Biochemist: The target is an HPF/RaiA family ribosome-associated protein from Nocardioides, possibly one domain of it: MEIQINADKHVAVDDQLRDRVREELDSVLAHVEHTVTRVEVHFRDDSPVRAVGPHIRCLLEARPSGREPVTVEAIAATATEALVGARHKLEARLQHVFDRVGATRLRATIRGR

Our starting antibody Fv is: VH: QVQLQESGAEVMKPGASVKISCKATGYISEYLRLEWMKQRPGGGLEYIGEIILENGNTYYNEKFKGKATFTADTSSNTAYMQLSSLTSEDSAVYYCARDQGFPYYWGQGTTLTVSS VL: DIELTQSPATLSVTPGDSVSLSCRASQSINNNLHWYQQKSHEPPRLLIKYASTLLSGIPSRFSGSGSGTDFTLSINSVETEDFGMYFCGQSYDRPYTFGGGTKLEIK

Predicted complex (target, then binder):
């Protein structure tokens, strides 16, 4: 599984954020790692002129084998909160994709978490 | 699949204002972001700015502050750009694009001609 | 504003030639550099995102490399459909900016 992290000038990607990205995506990717080989993570500051309210965007793009990319995004006050929000959406979207293709009932652990 | 439909070509007189639209159809994510670029004949591309439809957050390139104003209709997934106090320097093709961290999906463009 | 300088301004080649187009940033933009193709009377078409990631549906003869300030778009064995304008664009800092373009034309 390859994880690529990109950010604009206004979001610092230090080792702590990199570790948190790996941690948050491992729980989702462990159940689909033979089907999803790459996830792209993009951080940006949506409102650099005004810092009122949530303004950090995290976009996740997963590429299931033989399917169109799945893209989700969330906005929050911090990069970590945006990442967590996007991860929840990615988990739900991947579950829907695999349910539609008749994925094995052994994947119930993704839903039951 | 995302598709962007821009409004048709415009011919305007100096001093007037014009409103150009960009409607997104197909797959629409939360916090849809639409952005605008200007291209003059034989010239490069200039980024005007962007709007997030759901919350109305905008960014304007300083060069276009006072020239361009963005609005949106979230129910129709449509962004609008108003250009004011038109001069011949505003004659260009205006592109909208859907953002995925950068201009990703582009509309067909709206040609604006400002002539006396 | 981050300036992108493309070179050469014009590149005249025969179909079958291999070519490289340069884009240089005025400061480091990491990998936040994207390549677009534009043909007459058409909108830009995204070819490569984040310096080196080729979009689905783009021929494999296109490739991108570089990071920081120096970026290259390569076309291995140019085909007649490849002639047109090529722009680089950066998304590292607002306002986003584009290079002046490289015209790829038939010799």
């Amino acid at each position: 599984m390859e994880i690529q992290i990109n950010a604009d000038k206004h979001v610092a990607v230090d080792d702590q954020l990199r570790d948190r990205v790996r941690e948050e995506l491992d729980s989702v990717l462990a159940h689909v790692e033979h089907t999803v080989t790459r996830v792209e993570v993009h951080f940006r500051d949506d409102s650099p002129v005004r810092a009122v309210g949530p303004h950090i965007r995290c976009l996740l793009e997963a590429r299931p084998s033989g399917r169109e990319p799945v893209t989700v995004e969330a906005i929050a006050a911090t990069a970590t909160e945006a990442l967590v929000g996007a991860r929840h959406k990615l988990e739900a979207r991947l579950q829907h994709v695999f349910d539609r293709v008749g994925a094995t009932r052994l994947r119930a652990t993704i839903r039951g978490r | 699949q995302v598709q962007l439909q821009e409004s048709g070509a415009e011919v305007m007189k100096p001093g007037a204002s014009v409103k150009i639209s960009c409607k997104a159809t197909g797959y629409i994510s939360e916090y849809l972001r639409l952005e605008w670029m200007k291209q003059r004949p034989g010239g490069g591309l200039e980024y005007i700015g962007e709007i997030i439809l759901e919350n109305g957050n905008t960014y304007y390139n300083e060069k276009f502050k006072g020239k361009a104003t963005f609005t949106a209709d979230t129910s129709s997934n449509t962004a609008y750009m108003q250009l004011s106090s038109l001069t011949s320097e505003d004659s260009a093709v205006y592109y909208c694009a859907r953002d995925q961290g950068f201009p990703y999906y582009w509309g067909q463009g709206t040609t604006l001609t400002v002539s006396s | 504003d981050i300036e992108l300088t493309q070179s050469p301004a014009t590149l005249s080649v025969t179909p079958g030639d291999s070519v490289s187009l340069s884009c240089r940033a005025s400061q480091s933009i990491n990998n936040n550099l994207h390549w677009y193709q534009q043909k007459s009377h058409e909108p830009p078409r995204l070819l490569i995102k984040y310096a080196s990631t080729l979009l689905s549906g783009i021929p494999s003869r296109f490739s991108g490399s570089g990071s920081g300030t120096d970026f290259t778009l390569s076309i291995n064995s140019v085909e007649t459909e490849d002639f047109g304008m090529y722009f680089c664009g950066q998304s590292y800092d607002r306002p986003y900016t584009f290079g002046g373009g490289t015209k790829l034309e038939i010799k």

Where is the site?

Structural biologist: On a face of strands and adjoining loops, rich in charged residues. Numbering is sequential along each chain. All structures and binding effects here are computed, not measured.

Biochemist: With the starting design as the reference, is VL S91G with VL D93G a gain, a loss or neutral?

Structural biologist: A large predicted loss. In CDR-L3, VL D93 forms a salt bridge with target K9 and a hydrogen bond to H10. Glycine gives up both, while position 91 grazes target D8 either way. The missing charge pair may matter, as may a looser loop.

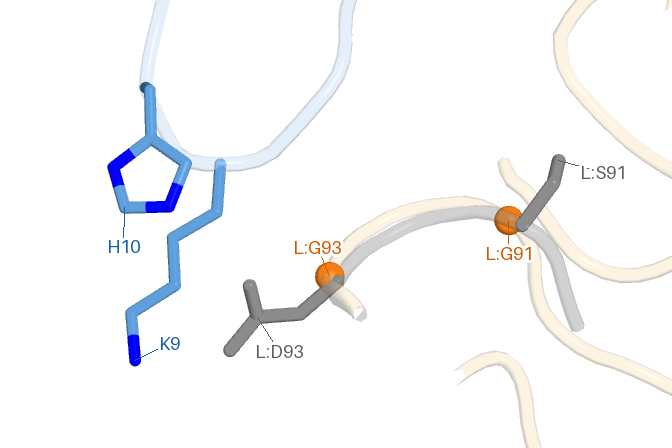
VL D93G and S91G near target K9 and H10, with old side chains gray, new ones orange and target residues blue. Each close-up shows one of several predicted models, with close polar atoms joined by dashes; the discussion ignores those that don't recur across predictions.

Biochemist: What happens to binding with VH E30I, VL N32Q and VL Y92R?

Structural biologist: It likely drops sharply. In the reference, VH E30 pairs with target K89, VL N32 hydrogen-bonds to the target's A7 backbone, and VL Y92 lies against target D8 and K9. The mutant cannot be placed reliably, so its contacts are unknown.

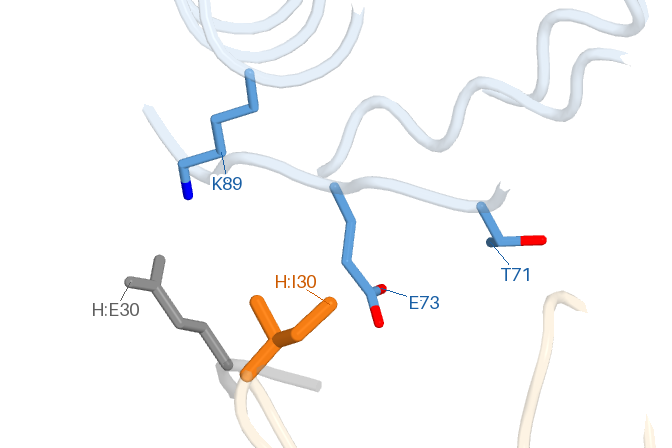
VH E30I, overlaid on the reference pose, near target T71, E73 and K89.

Biochemist: Could VH Y59F with VL Y92L weaken the interaction?

Structural biologist: Yes, it likely does. VL L92 keeps the backbone hydrogen bond to target K9 but loses D8, perhaps because leucine covers less surface than a ring. VH position 59, in CDR-H2, makes no stable contact either way.

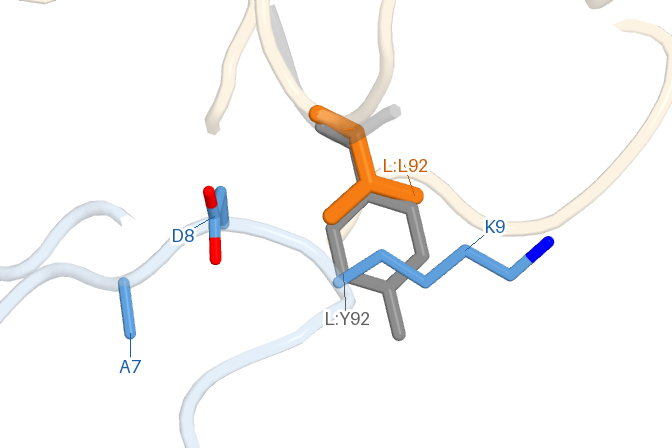
VL Y92L beside target A7, D8 and K9.

Biochemist: Does VH D99K with VL N31W hurt binding?

Structural biologist: Yes, badly, in the prediction, and no reliable pose emerges. VH D99 in CDR-H3 pairs with target R44, which lysine would be expected to repel. VL N31 also gives up the amide that hydrogen-bonds to target N6.

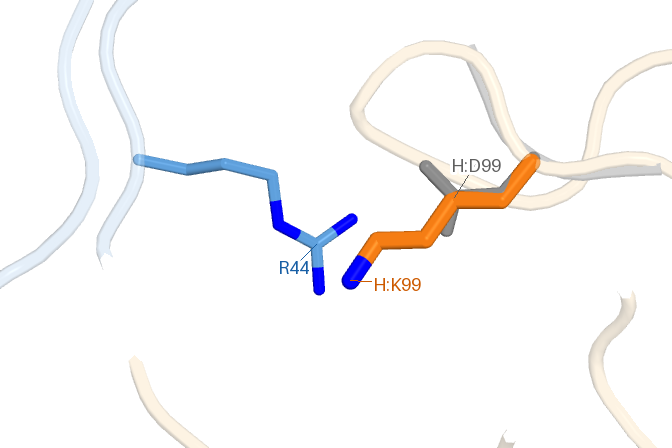
VH D99K, overlaid on the reference pose, near target R44.

Biochemist: How would you label VL N31A, D93N and Y96S together?

Structural biologist: A predicted loss. VL N93 keeps the hydrogen bond to target H10 but, being neutral, forfeits the K9 salt bridge. The shorter VL A31 and S96 lose hydrogen bonds to target N6 and R44, respectively. Any of these could contribute.

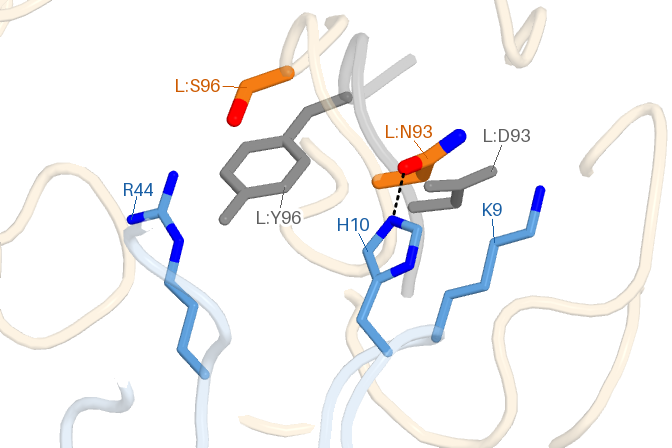
VL D93N and Y96S with target K9, H10 and R44.

Biochemist: And VH S29N with VL T53I and VL R94G?

Structural biologist: Binding likely falls steeply, and the pose is uncertain. In the reference, VH S29 hydrogen-bonds to target E73, and VL R94 to the target's D45 backbone. VL T53 skims target Q4, R38 and E40, a polar patch that may suit isoleucine poorly.

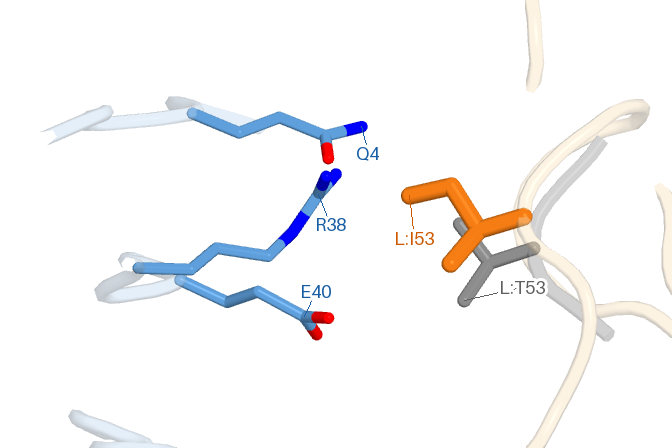
VL T53I near target Q4, R38 and E40.

Biochemist: Could VH D99W with VL N32W weaken it?

Structural biologist: Yes, probably greatly, with no dependable pose. Tryptophan cannot replace the VH D99 salt bridge to target R44, and it may be too bulky where VL N32 meets the target's A7 backbone.

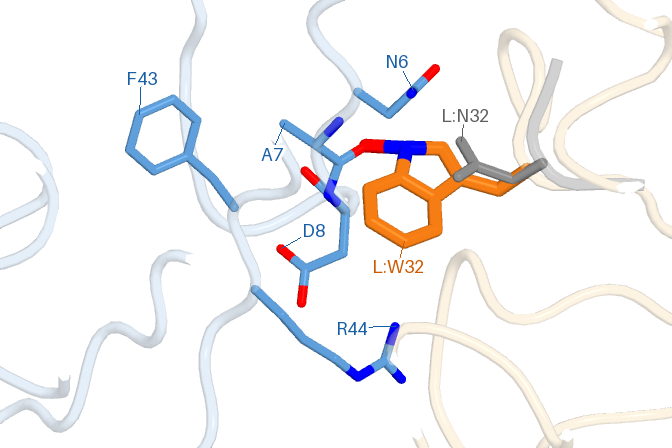
VL N32W near target N6, A7, D8, F43 and R44.

Biochemist: Does VH Y31F with VL Y50L hurt?

Structural biologist: No, predicted binding is essentially unchanged, and the reference stays. VH F31 still rests on target I75 but loses a backbone hydrogen bond to R57. VL L50 keeps target N6 but leaves H42. New contacts, VH R98 to target E73 and VL N32 to target N6, may compensate.

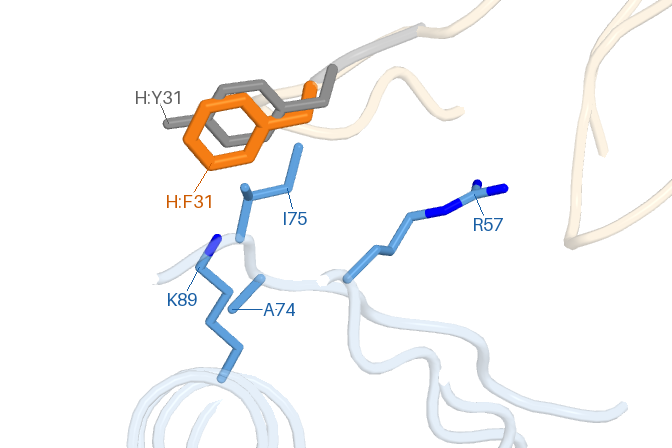
VH Y31F with target R57, A74, I75 and K89.

Biochemist: Gain, loss or neutral for VH R98Y with VL N32R?

Structural biologist: A large computed loss, without a trustworthy pose. VH R98 only brushes target E73 in the reference. At VL 32, a long, charged arginine may not fit where asparagine reaches the target's A7 backbone, though the effects cannot be separated.

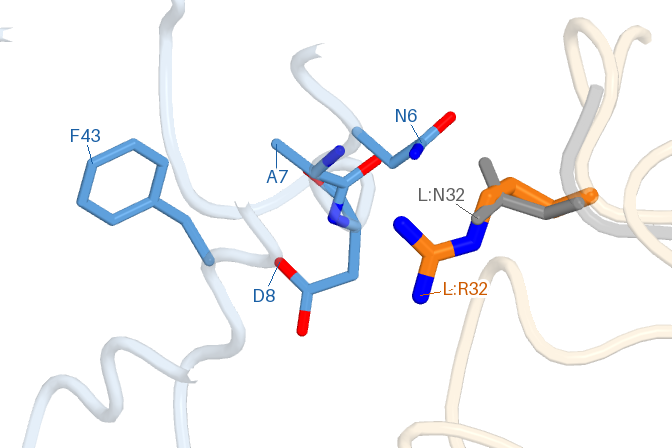
VL N32R near target N6, A7, D8 and F43.

Biochemist: What about VH Y31F with VL Y92H and VL D93N?

Structural biologist: Binding likely goes down. VL H92 loses target D8, as leucine did, and VL N93 again lacks the K9 salt bridge. VH F31 spreads over target E73, A74 and I75, but its R57 hydrogen bond disappears, as does the one from VH S29 to target E73.

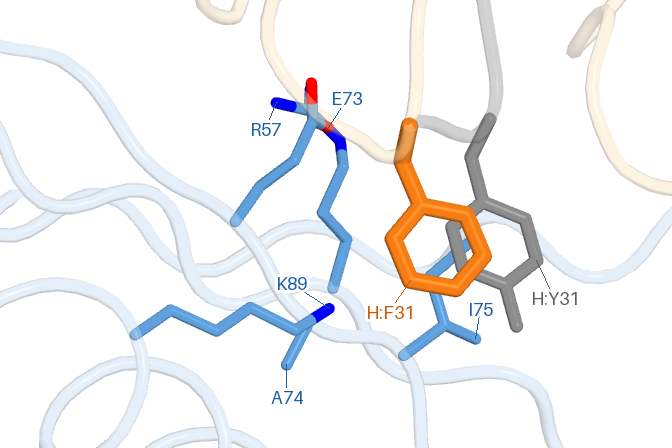
VH Y31F with target R57, E73, A74, I75 and K89.

Biochemist: Could VH G101M with VL Y50L weaken the interaction?

Structural biologist: Unlikely; it should strengthen it. VH G101 in CDR-H3 hardly reaches target R44. Methionine lies across H42, F43, R44, R57 and L59 and adds a backbone hydrogen bond to R44, while VL L50 again leaves target H42. A flexible nonpolar chain plausibly fills vacant space, though neither mutation is tested alone. Both carry forward into the new reference.

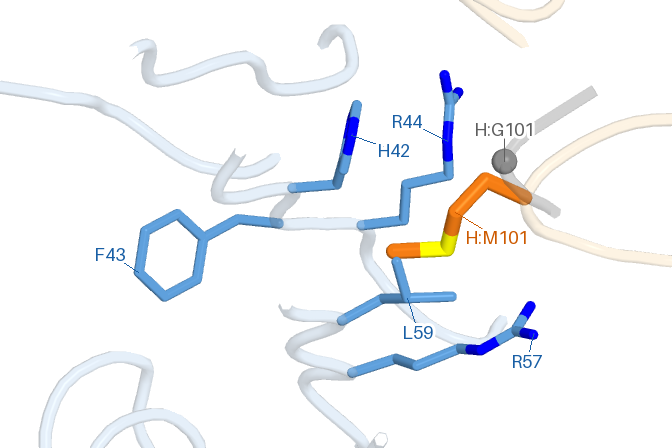
VH G101M with target H42, F43, R44, R57 and L59.

Biochemist: Does adding VH Y59V and VL N32Y hurt?

Structural biologist: Yes, the predicted damage is large. VH Y59 now touches target P48, which valine no longer holds. VL Y32 keeps the hydrogen bond to target A7 and adds one to H42, but both it and VH M101 lose theirs to R44. Every larger residue tried at VL 32 fares poorly, suggesting limited room, although each comes with other mutations.

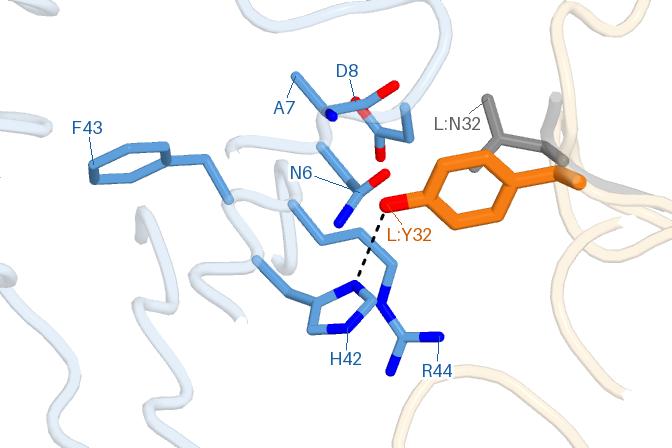
VL N32Y with target N6, A7, D8, H42, F43 and R44.

Biochemist: How would you label VH R33K with VH T58S?

Structural biologist: Neutral in the prediction, so neither is kept. Lysine at VH 33, in CDR-H1, preserves both the salt bridge to target D46 and the positive charge near R57. VH position 58 grazes target P48 either way.

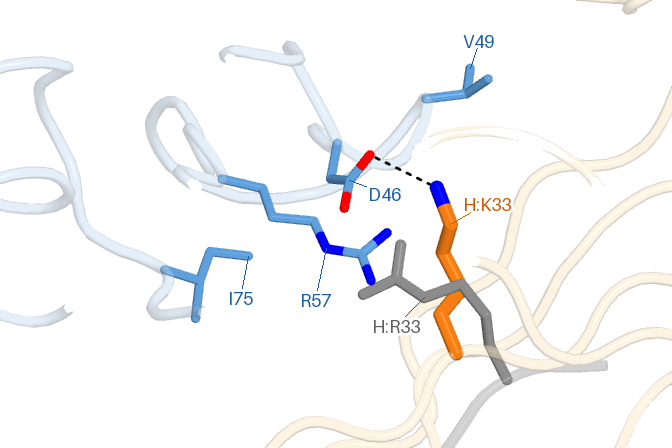
VH R33K with target D46, V49, R57 and I75.

Biochemist: What happens with VH R33I and VH E54R?

Structural biologist: Binding likely goes up, and this becomes the reference. VH I33 surrenders the salt bridge to target D46 but removes the positive charge beside R57. VH E50 and Y59 now meet target V49, and VH I52 meets target R50. Less repulsion may let that loop settle closer. Neither residue at VH 54 makes a stable contact, so contacts cannot explain its share.

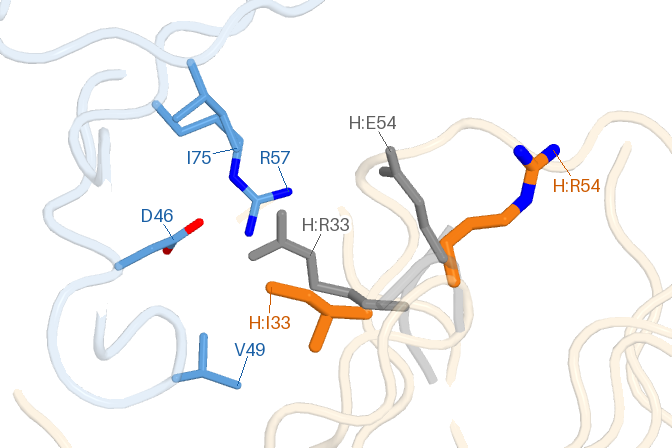
VH R33I and E54R with target D46, V49, R57 and I75.

Biochemist: Could VH Y31N with VL L50Y and VL T53N weaken it?

Structural biologist: Unlikely; it should strengthen it, and all three are kept. VH Y31 in this reference lies on target E73, A74 and I75. Asparagine retains I75 and hydrogen-bonds to target R50 and, through backbone, R57. VL N53 trades threonine's hydrogen bond to target R38 for bonds to Q4 and E40. The restored VL Y50 touches target N6 and H42, as leucine does in this reference. Amides may suit these polar patches, but no mutation is isolated.

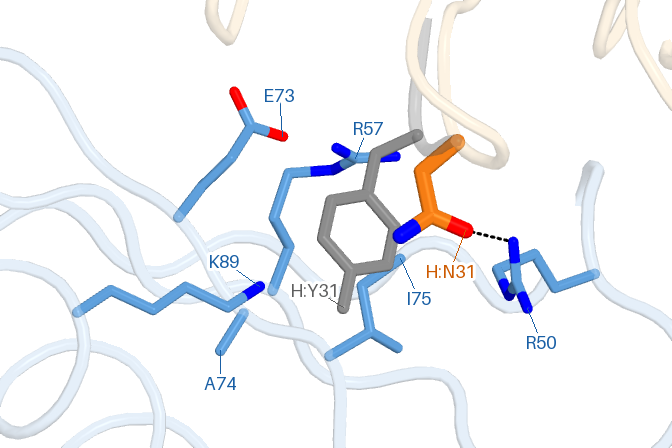
VH Y31N with target R50, R57, E73, A74, I75 and K89.

Biochemist: Which design is best overall?

Structural biologist: That last mutant, predicted to bind far better than the start, with a confidently modelled interface. It carries VH Y31N, R33I, E54R and G101M, plus VL T53N: VH: QVQLQESGAEVMKPGASVKISCKATGYISENLILEWMKQRPGGGLEYIGEIILRNGNTYYNEKFKGKATFTADTSSNTAYMQLSSLTSEDSAVYYCARDQMFPYYWGQGTTLTVSS VL: DIELTQSPATLSVTPGDSVSLSCRASQSINNNLHWYQQKSHEPPRLLIKYASNLLSGIPSRFSGSGSGTDFTLSINSVETEDFGMYFCGQSYDRPYTFGGGTKLEIK

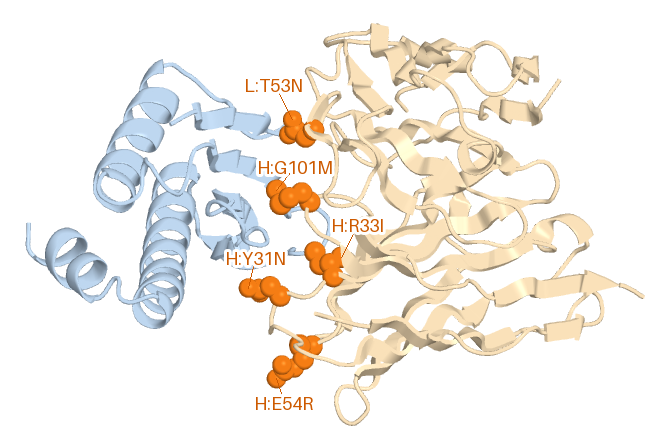
The final complex, with the target pale blue, the binder pale orange and side chains that differ from the start as orange spheres.

Biochemist: So what does this target want from a binder?

Structural biologist: The predictions favor acids at VH 99 and VL 93, facing target R44 and K9, and methionine at VH 101 against the strands. They favor tyrosine at VL 92 over target D8 and K9, and at VH 59 over target P48 and V49. Asparagines suit VH 31, VL 32 and VL 53, where hydrogen bonds are available, and VL K49 pairs with target E40 and E61. Since the mutations come in groups, these preferences are inferences. The predictions argue against removing those acids, enlarging VL 32 and, more tentatively, keeping a positive charge at VH 33 beside target R57.